Q: The target is the probable transcription termination protein NusA from Thermoprotei: MPEIKLTPEGMRFLSLFQDFTKVTARDCIIDEEGNRIVFLVDPSDMGLAIGKNGANVKRLRKVLNREVEVVAYSNSLEDMVKNLMMPARVRSIRLVQTDSKKTLYITVAGEDKGLAIGKNGKNVSRAKLILKRYMDVDSVVIV

The starting antibody Fv, numbered sequentially along each chain, is: VH: QVQLVQSGAEVKKPGASVKVSCKASGYTFTSYVIHWVRQAPGQGLEWMGYINPGRGSAKYNEKFRGKATMTSDTSASTAYMELSSLRSDDTAVYYCARETDYGTPFAYWGQGTTVTVSS VL: DIVMTQSPSTLSASVGDRVTITCKASQDIVFALAWYQQKPGKAPKLLISDADTLESGVPSRFSGSGSGTEFTLTISSLQPDDFATYFCQQTLGLPNTFGQGTKLEIK

Folding the sequences together gives this model.
Amino acid sequence: MPEIKLTPEGMRFLSLFQDFTKVTARDCIIDEEGNRIVFLVDPSDMGLAIGKNGANVKRLRKVLNREVEVVAYSNSLEDMVKNLMMPARVRSIRLVQTDSKKTLYITVAGEDKGLAIGKNGKNVSRAKLILKRYMDVDSVVIV
Amino acid sequence: QVQLVQSGAEVKKPGASVKVSCKASGYTFTSYVIHWVRQAPGQGLEWMGYINPGRGSAKYNEKFRGKATMTSDTSASTAYMELSSLRSDDTAVYYCARETDYGTPFAYWGQGTTVTVSS
Amino acid sequence: DIVMTQSPSTLSASVGDRVTITCKASQDIVFALAWYQQKPGKAPKLLISDADTLESGVPSRFSGSGSGTEFTLTISSLQPDDFATYFCQQTLGLPNTFGQGTKLEIK
């Protein structure tokens, strides 16, 4: 089980998120390369965190002056992958370990591969960051 | 049409408790928090805290921790605020409020419940 | 706690006047400010959210501006229905504190 550590900056973002949305996020991932902050919340809090038509997230983007995304958390690898890939439909996953490197192969519906990868690979990059942090996955491949 | 309807005015003696209700309608009760705001006679508005009916959890302004207890009954779509150990300076109008669809500004307010504490 | 200070505390004006009320925050609240109108015996009514966004059904003579620590509410041509008390509220962090209010009275 990988150790999860929060930076002082991450703690400030979590506090602001809670005060602003009234939701206690489990974690936030600061993706400097993607210029975004990803908040992990319990599935039951997704509606409150996002707001009607995504309005709460839009307001957070203005306040934080960068992209903000909200993802439902799960302890289960398969469920976590399904959450990360939405709206792409996940058919199966396969975890392969070679030379102490773990690679996760995610099979999606054939027409959903573009959704799973995201523009400029942004969605699969997000998945890699989160799965590395929580599941010790080193690489992610969309099939 | 979102609507918040509060319980009626209360007159209490010092040391007593009061429980104010706020019945919500016109939206999914568990999808929004309910805030409580106090207004003492001739004074401004003071945020007291909120109840999250979806989680059954409350967040308090530290000034009111131990004084106010905020709860909800999901089956009745009703939020409650109980004030304990009442003093004369607890005399105020107490409002419940719901946020806008897009966040914290309070778009929907109950009509207010006047609590008068006198000996 | 973020302290919100309104000025003036009381303002006398005539129908047709342009009125400006100021709200200052004790720290940077970006755009996270709301304005409310309250008439005697009634609950507050939300006028403006996020500093400058007019709420549905609010007359266009109301407008808001500002960012950071200083914000204004403007009524471009005062109407009889506008005599009330006005409150600002910061909406960035808990507790979501209010200004002390500005009472707008008929001259």

A: All structures and outcomes here are computed rather than measured, with each substitution's effect inferred from how a model rates the predicted interface.

Q: What happens with heavy-chain Val33→Leu + light-chain Leu92→Asp + Gly93→Val + Leu94→Arg?

A: Heavy-chain Val33 rests against target Lys22. Light-chain Leu92 touches target Leu16 and Val63, Gly93 grazes target Asp19, and Leu94 lies against that aspartate, making a backbone hydrogen bond. The mutant is predicted to bind far worse, so the starting design remains the incumbent. The model cannot place it reliably. A charge facing hydrophobic Leu16 and Val63 may be costly, but no substitution is isolated.

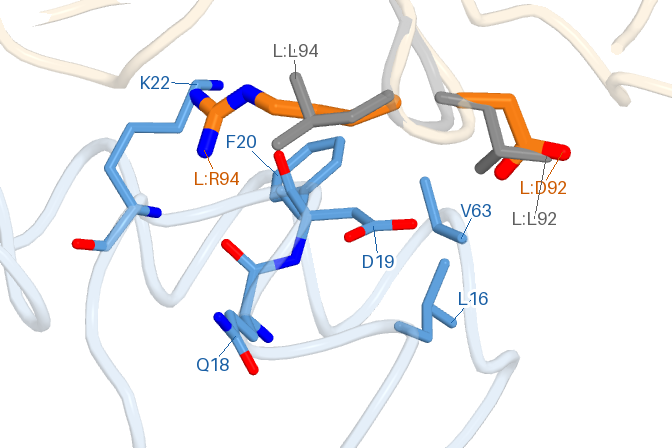
Light-chain Leu92→Asp + Leu94→Arg overlaid on the earlier pose near target Leu16, Asp19 and Val63, with old side chains gray, new ones orange and target residues blue. Here and below, any dashes link polar atoms that lie close in one sampled model; the text follows the consensus of the predictions, so the two can differ.

Q: What about heavy-chain Asn52→Arg?

A: This CDR-H2 asparagine only brushes target Lys22 and Leu48. Arginine is predicted to improve binding and is kept. It forms a salt bridge with target Asp45 and lies against Leu48, so its extra reach and positive charge probably both help.

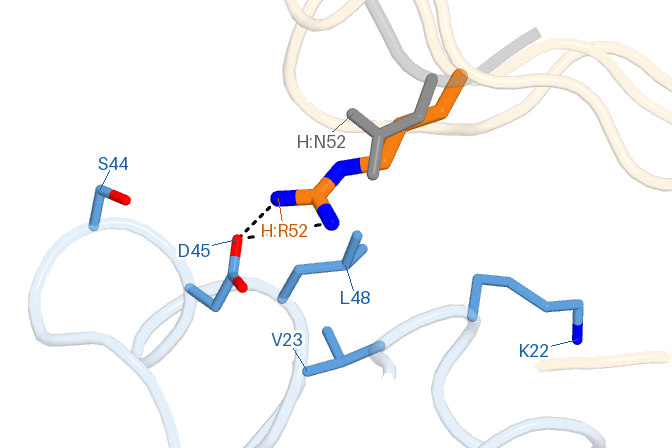
Heavy-chain Asn52→Arg with target Lys22, Asp45 and Leu48.

Q: And heavy-chain Ser57→Thr + Pro105→Arg?

A: Neither original residue touches the target consistently. The pair ranks worse and is dropped. Thr57 still makes no steady contact, while Arg105 brings a positive charge near target Lys22, and heavy-chain Thr104 loses its hydrogen bonds to target Lys22 and Arg59. Repulsion is a plausible cause, though removing proline could also reshape CDR-H3.

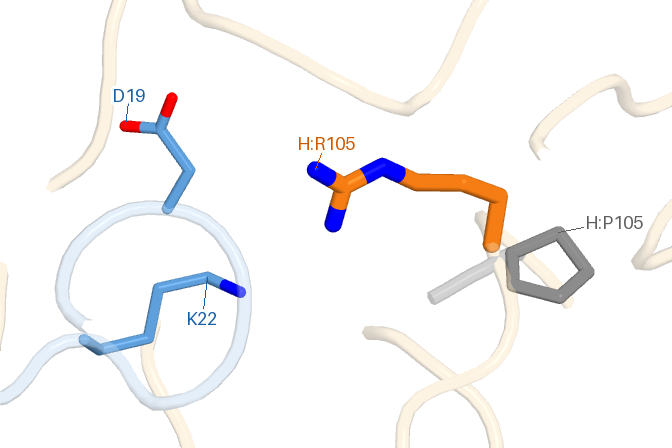
Heavy-chain Pro105→Arg with target Asp19 and Lys22.

Q: How does heavy-chain Tyr50→Glu fare?

A: Tyr50 sits against target Lys22. Glutamate is computed to be highly unfavorable, and the incumbent stays. No dependable pose emerges. Although an acid might seem a natural partner for lysine, the ring's contact with the lysine's hydrocarbon stem may matter more.

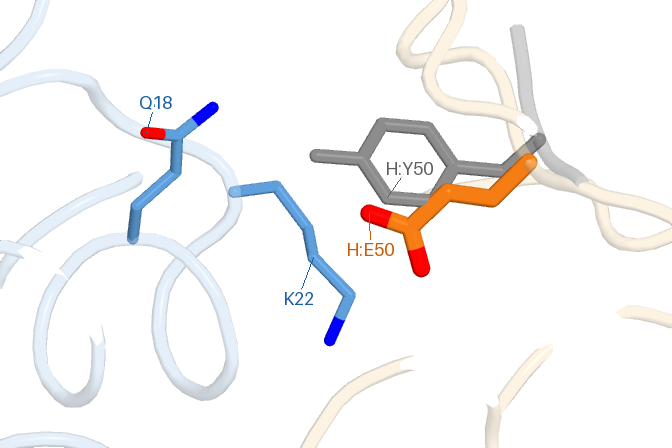
Heavy-chain Tyr50→Glu overlaid on the earlier pose, with target Gln18 and Lys22.

Q: What does heavy-chain Thr104→Leu + light-chain Val30→His do?

A: Thr104 hydrogen-bonds to target Lys22 and has a backbone hydrogen bond with Arg59; Val30 skims target Val63. This mutant is predicted to bind better and becomes the incumbent. Leu104 retains only the backbone bond, and His30 settles against Val63. Heavy-chain Tyr102 gains contact with target Lys52 and Asn53, and light-chain Phe31 with target Arg59, while heavy-chain Asp101 loses its packing against Lys52. Closer packing overall may outweigh the lost hydrogen bond, but neither substitution can be credited alone.

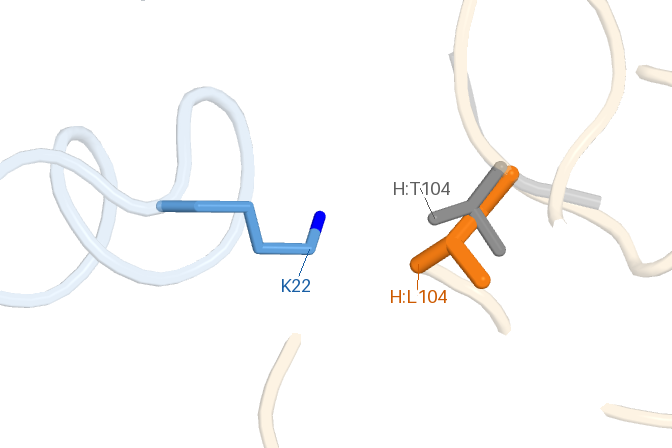
Heavy-chain Thr104→Leu with target Lys22.

Q: What of heavy-chain Tyr50→Gln + Asp101→Thr?

A: Tyr50 contacts target Lys22, and Asp101 forms a salt bridge with target Lys52. By the model, the mutant is far less likely to bind, so it is discarded. Its placement is uncertain. Losing the ring could suffice, as the glutamate mutant suggests, and losing the charge pair may add to the cost.

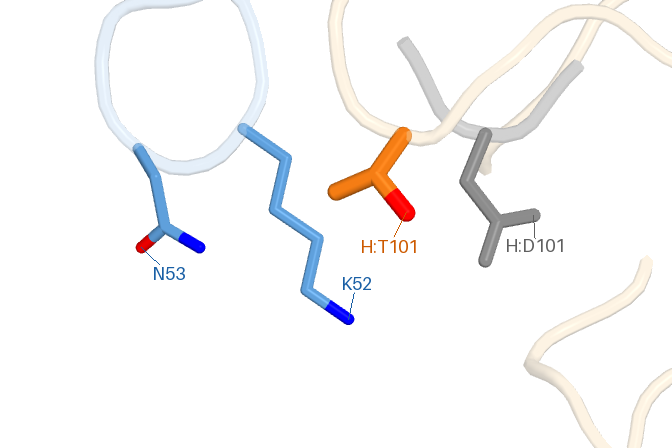
Heavy-chain Asp101→Thr with target Lys52 and Asn53.

Q: And heavy-chain Tyr50→Lys + Gly103→Asn?

A: Tyr50 lies against target Lys22, while Gly103 lightly touches target Arg59. The result ranks far worse, leaving the incumbent in place. There is no reliable pose to inspect. Acidic, neutral and basic replacements for Tyr50 all accompany steep declines, which suggests the ring matters, although replacing glycine might also strain CDR-H3.

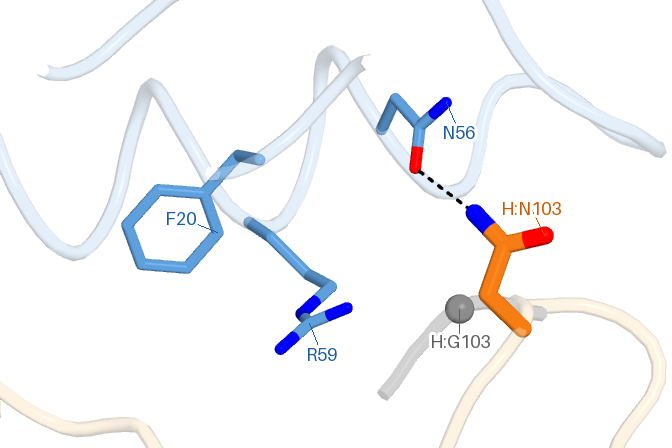
Heavy-chain Gly103→Asn with target Phe20, Asn56 and Arg59.

Q: How about heavy-chain Tyr102→Phe + light-chain Asp50→Asn + Thr91→Tyr + Gly93→Asp?

A: Tyr102 touches target Lys52, Asn53 and Ala55 and shares a backbone hydrogen bond with Arg59. Light-chain Asp50 forms a salt bridge with that arginine, while Thr91 and Gly93 graze target Phe20 and Asp19, respectively. The set is predicted to impair binding severely and is not kept. The model settles on no clear arrangement. Possible causes include the lost salt bridge, crowding by Tyr91 and a new acid beside Asp19.

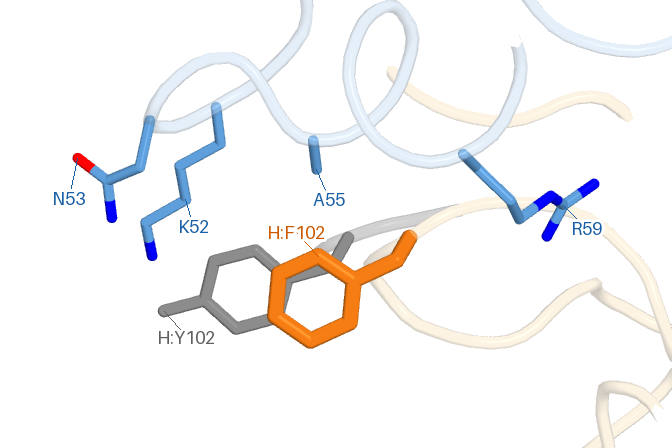
Heavy-chain Tyr102→Phe with target Lys52, Asn53, Ala55 and Arg59.

Q: What happens with light-chain Leu92→Trp?

A: In the incumbent, Leu92 nestles against target Leu16, Phe20 and Val63. The mutant is predicted to bind much worse, so leucine stays. No trustworthy contacts are available, but tryptophan's double ring may be too bulky for this hydrophobic patch.

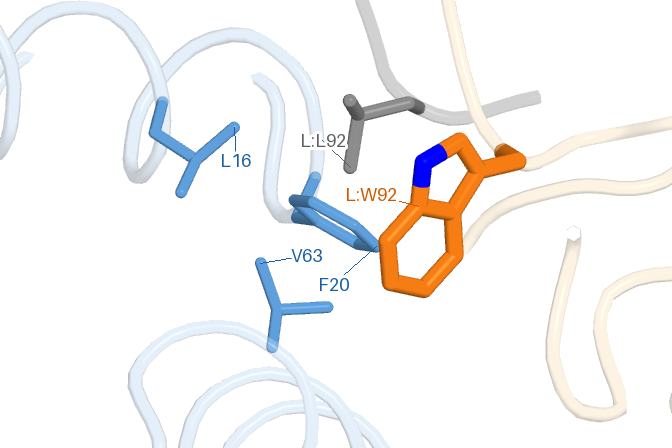
Light-chain Leu92→Trp with target Leu16, Phe20 and Val63.

Q: And heavy-chain Tyr102→Glu + light-chain Ala32→Val + Leu92→Phe + Leu94→Ser?

A: Tyr102 meets target Lys52, Asn53, Ala55 and Arg59. Ala32 has no consistent contact, Leu92 covers the hydrophobic patch, and Leu94 meets target Asp19. The combination is computed to be favorable and becomes the incumbent.

Glu102 keeps the Ala55 contact and the backbone bond with Arg59, and Ser94 keeps the backbone bond with Asp19. Phe92 rests on target Leu16 and Phe20, while Val32 brushes Phe20 and Val63. In the heavy chain, Lys59 gains a salt bridge to target Asp19, Leu104 reaches target Phe20, and Asp101 again packs against target Lys52. Phenylalanine may fit where tryptophan cannot, and the smaller serine may open access to Asp19, but the contributions cannot be separated.

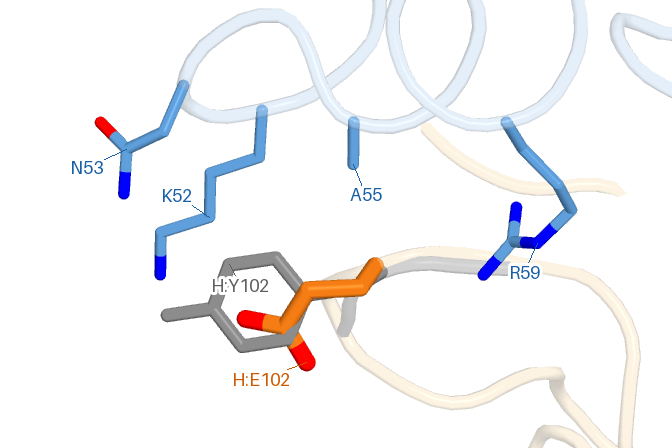
Heavy-chain Tyr102→Glu with target Lys52, Asn53, Ala55 and Arg59.

Q: What does light-chain Gly93→Ser do?

A: Gly93 makes only glancing contact with target Asp19. Serine ranks about the same and is not adopted. It too merely grazes Asp19, and although neighboring Ser94 gains a hydrogen bond to that residue, the bond apparently adds little.

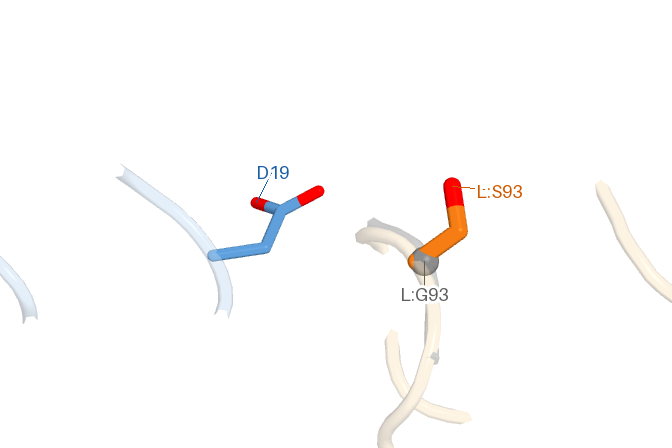
Light-chain Gly93→Ser with target Asp19.

Q: What about light-chain Ile29→Val + Gly93→Ser?

A: Ile29 has no lasting target contact, and Gly93 skims target Asp19. Predicted binding is essentially unchanged, so the incumbent stands. Both replacements stay peripheral, which probably explains the tolerance. Light-chain Ser94 again gains its bond to Asp19, while heavy-chain Asp101 loses packing against target Lys52.

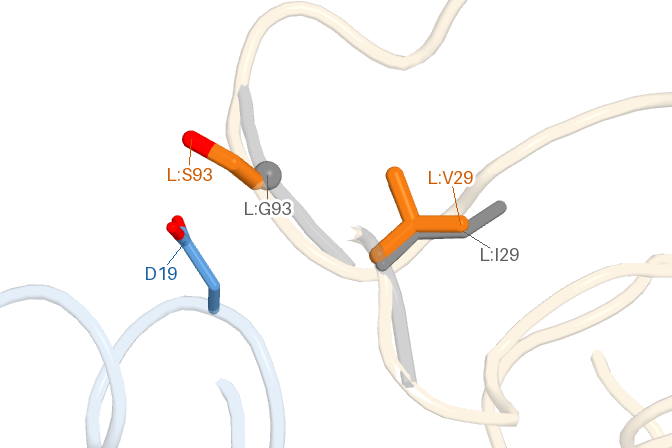
Light-chain Ile29→Val + Gly93→Ser with target Asp19.

Q: How does light-chain Asn96→Phe fare?

A: Asn96 does not steadily engage the target. By the model, the mutant is about as likely to bind, and it is set aside. Phe96 touches target Asp19, light-chain Phe92 reaches target Val63, and heavy-chain Lys59 hydrogen-bonds to target Gln18. However, heavy-chain Leu104 trades packing against target Phe20 and Arg59 for Lys22, and heavy-chain Asp101 loses packing against target Lys52. The gains and losses may cancel.

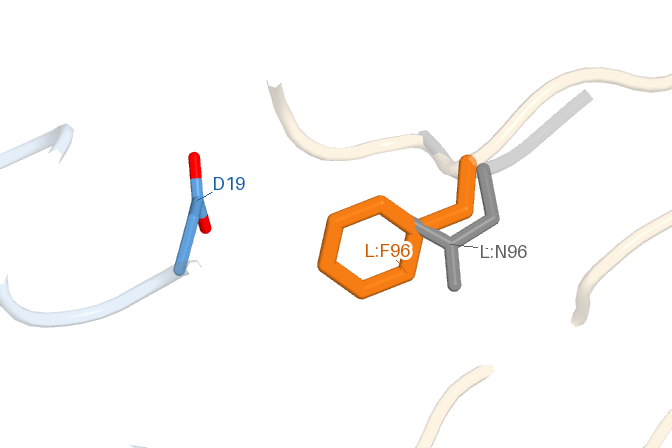
Light-chain Asn96→Phe with target Asp19.

Q: And light-chain Thr91→Leu?

A: Thr91 just reaches target Phe20. The substitution is computed to be roughly neutral and is not carried forward. Leu91 remains equally marginal, and light-chain Val32 now packs against Phe20, seemingly to little effect.

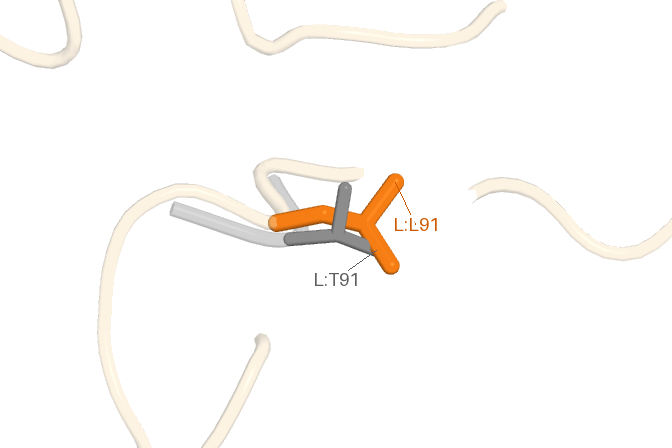
Light-chain Thr91→Leu, with no target residue near enough to draw.

Q: Which design ranks best overall?

A: It carries heavy-chain Asn52→Arg + Tyr102→Glu + Thr104→Leu and light-chain Val30→His + Ala32→Val + Leu92→Phe + Leu94→Ser. It is predicted to bind far better than the start, with a confidently modelled interface. Its sequence is: VH: QVQLVQSGAEVKKPGASVKVSCKASGYTFTSYVIHWVRQAPGQGLEWMGYIRPGRGSAKYNEKFRGKATMTSDTSASTAYMELSSLRSDDTAVYYCARETDEGLPFAYWGQGTTVTVSS VL: DIVMTQSPSTLSASVGDRVTITCKASQDIHFVLAWYQQKPGKAPKLLISDADTLESGVPSRFSGSGSGTEFTLTISSLQPDDFATYFCQQTFGSPNTFGQGTKLEIK

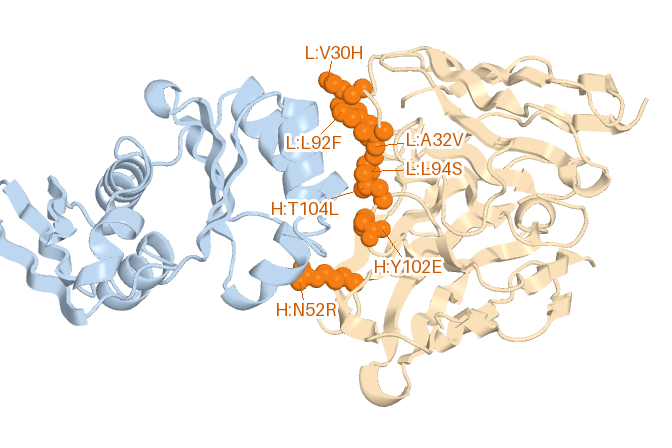
The whole final complex, with the target pale blue, the binder pale orange and side chains that differ from the start as orange spheres.

Q: What does this target want from a binder?

A: The predictions favor complementary charges around a snug hydrophobic patch. On the heavy chain, Arg52 and Arg55 pair with target Asp45, Lys59 with target Asp19, Glu99 with target Lys22, and Asp101 with target Lys52. Light-chain Asp50 pairs with target Arg59. Arg52 is the only gain traced to a single substitution.

For packing, they favor heavy-chain Val33 and Tyr50 against target Lys22, leucine or phenylalanine at light-chain 92 against target Leu16 and Phe20, heavy-chain Leu104 beside Phe20, and the rings of light-chain His30 and Phe31 on target Val63. Heavy-chain 102 and light-chain 94 keep their backbone bonds with quite different side chains.

They disfavor polar or charged replacements for heavy-chain Tyr50, tryptophan at light-chain 92 and, less certainly, positive charge near target Lys22 or removal of the salt-bridging acids.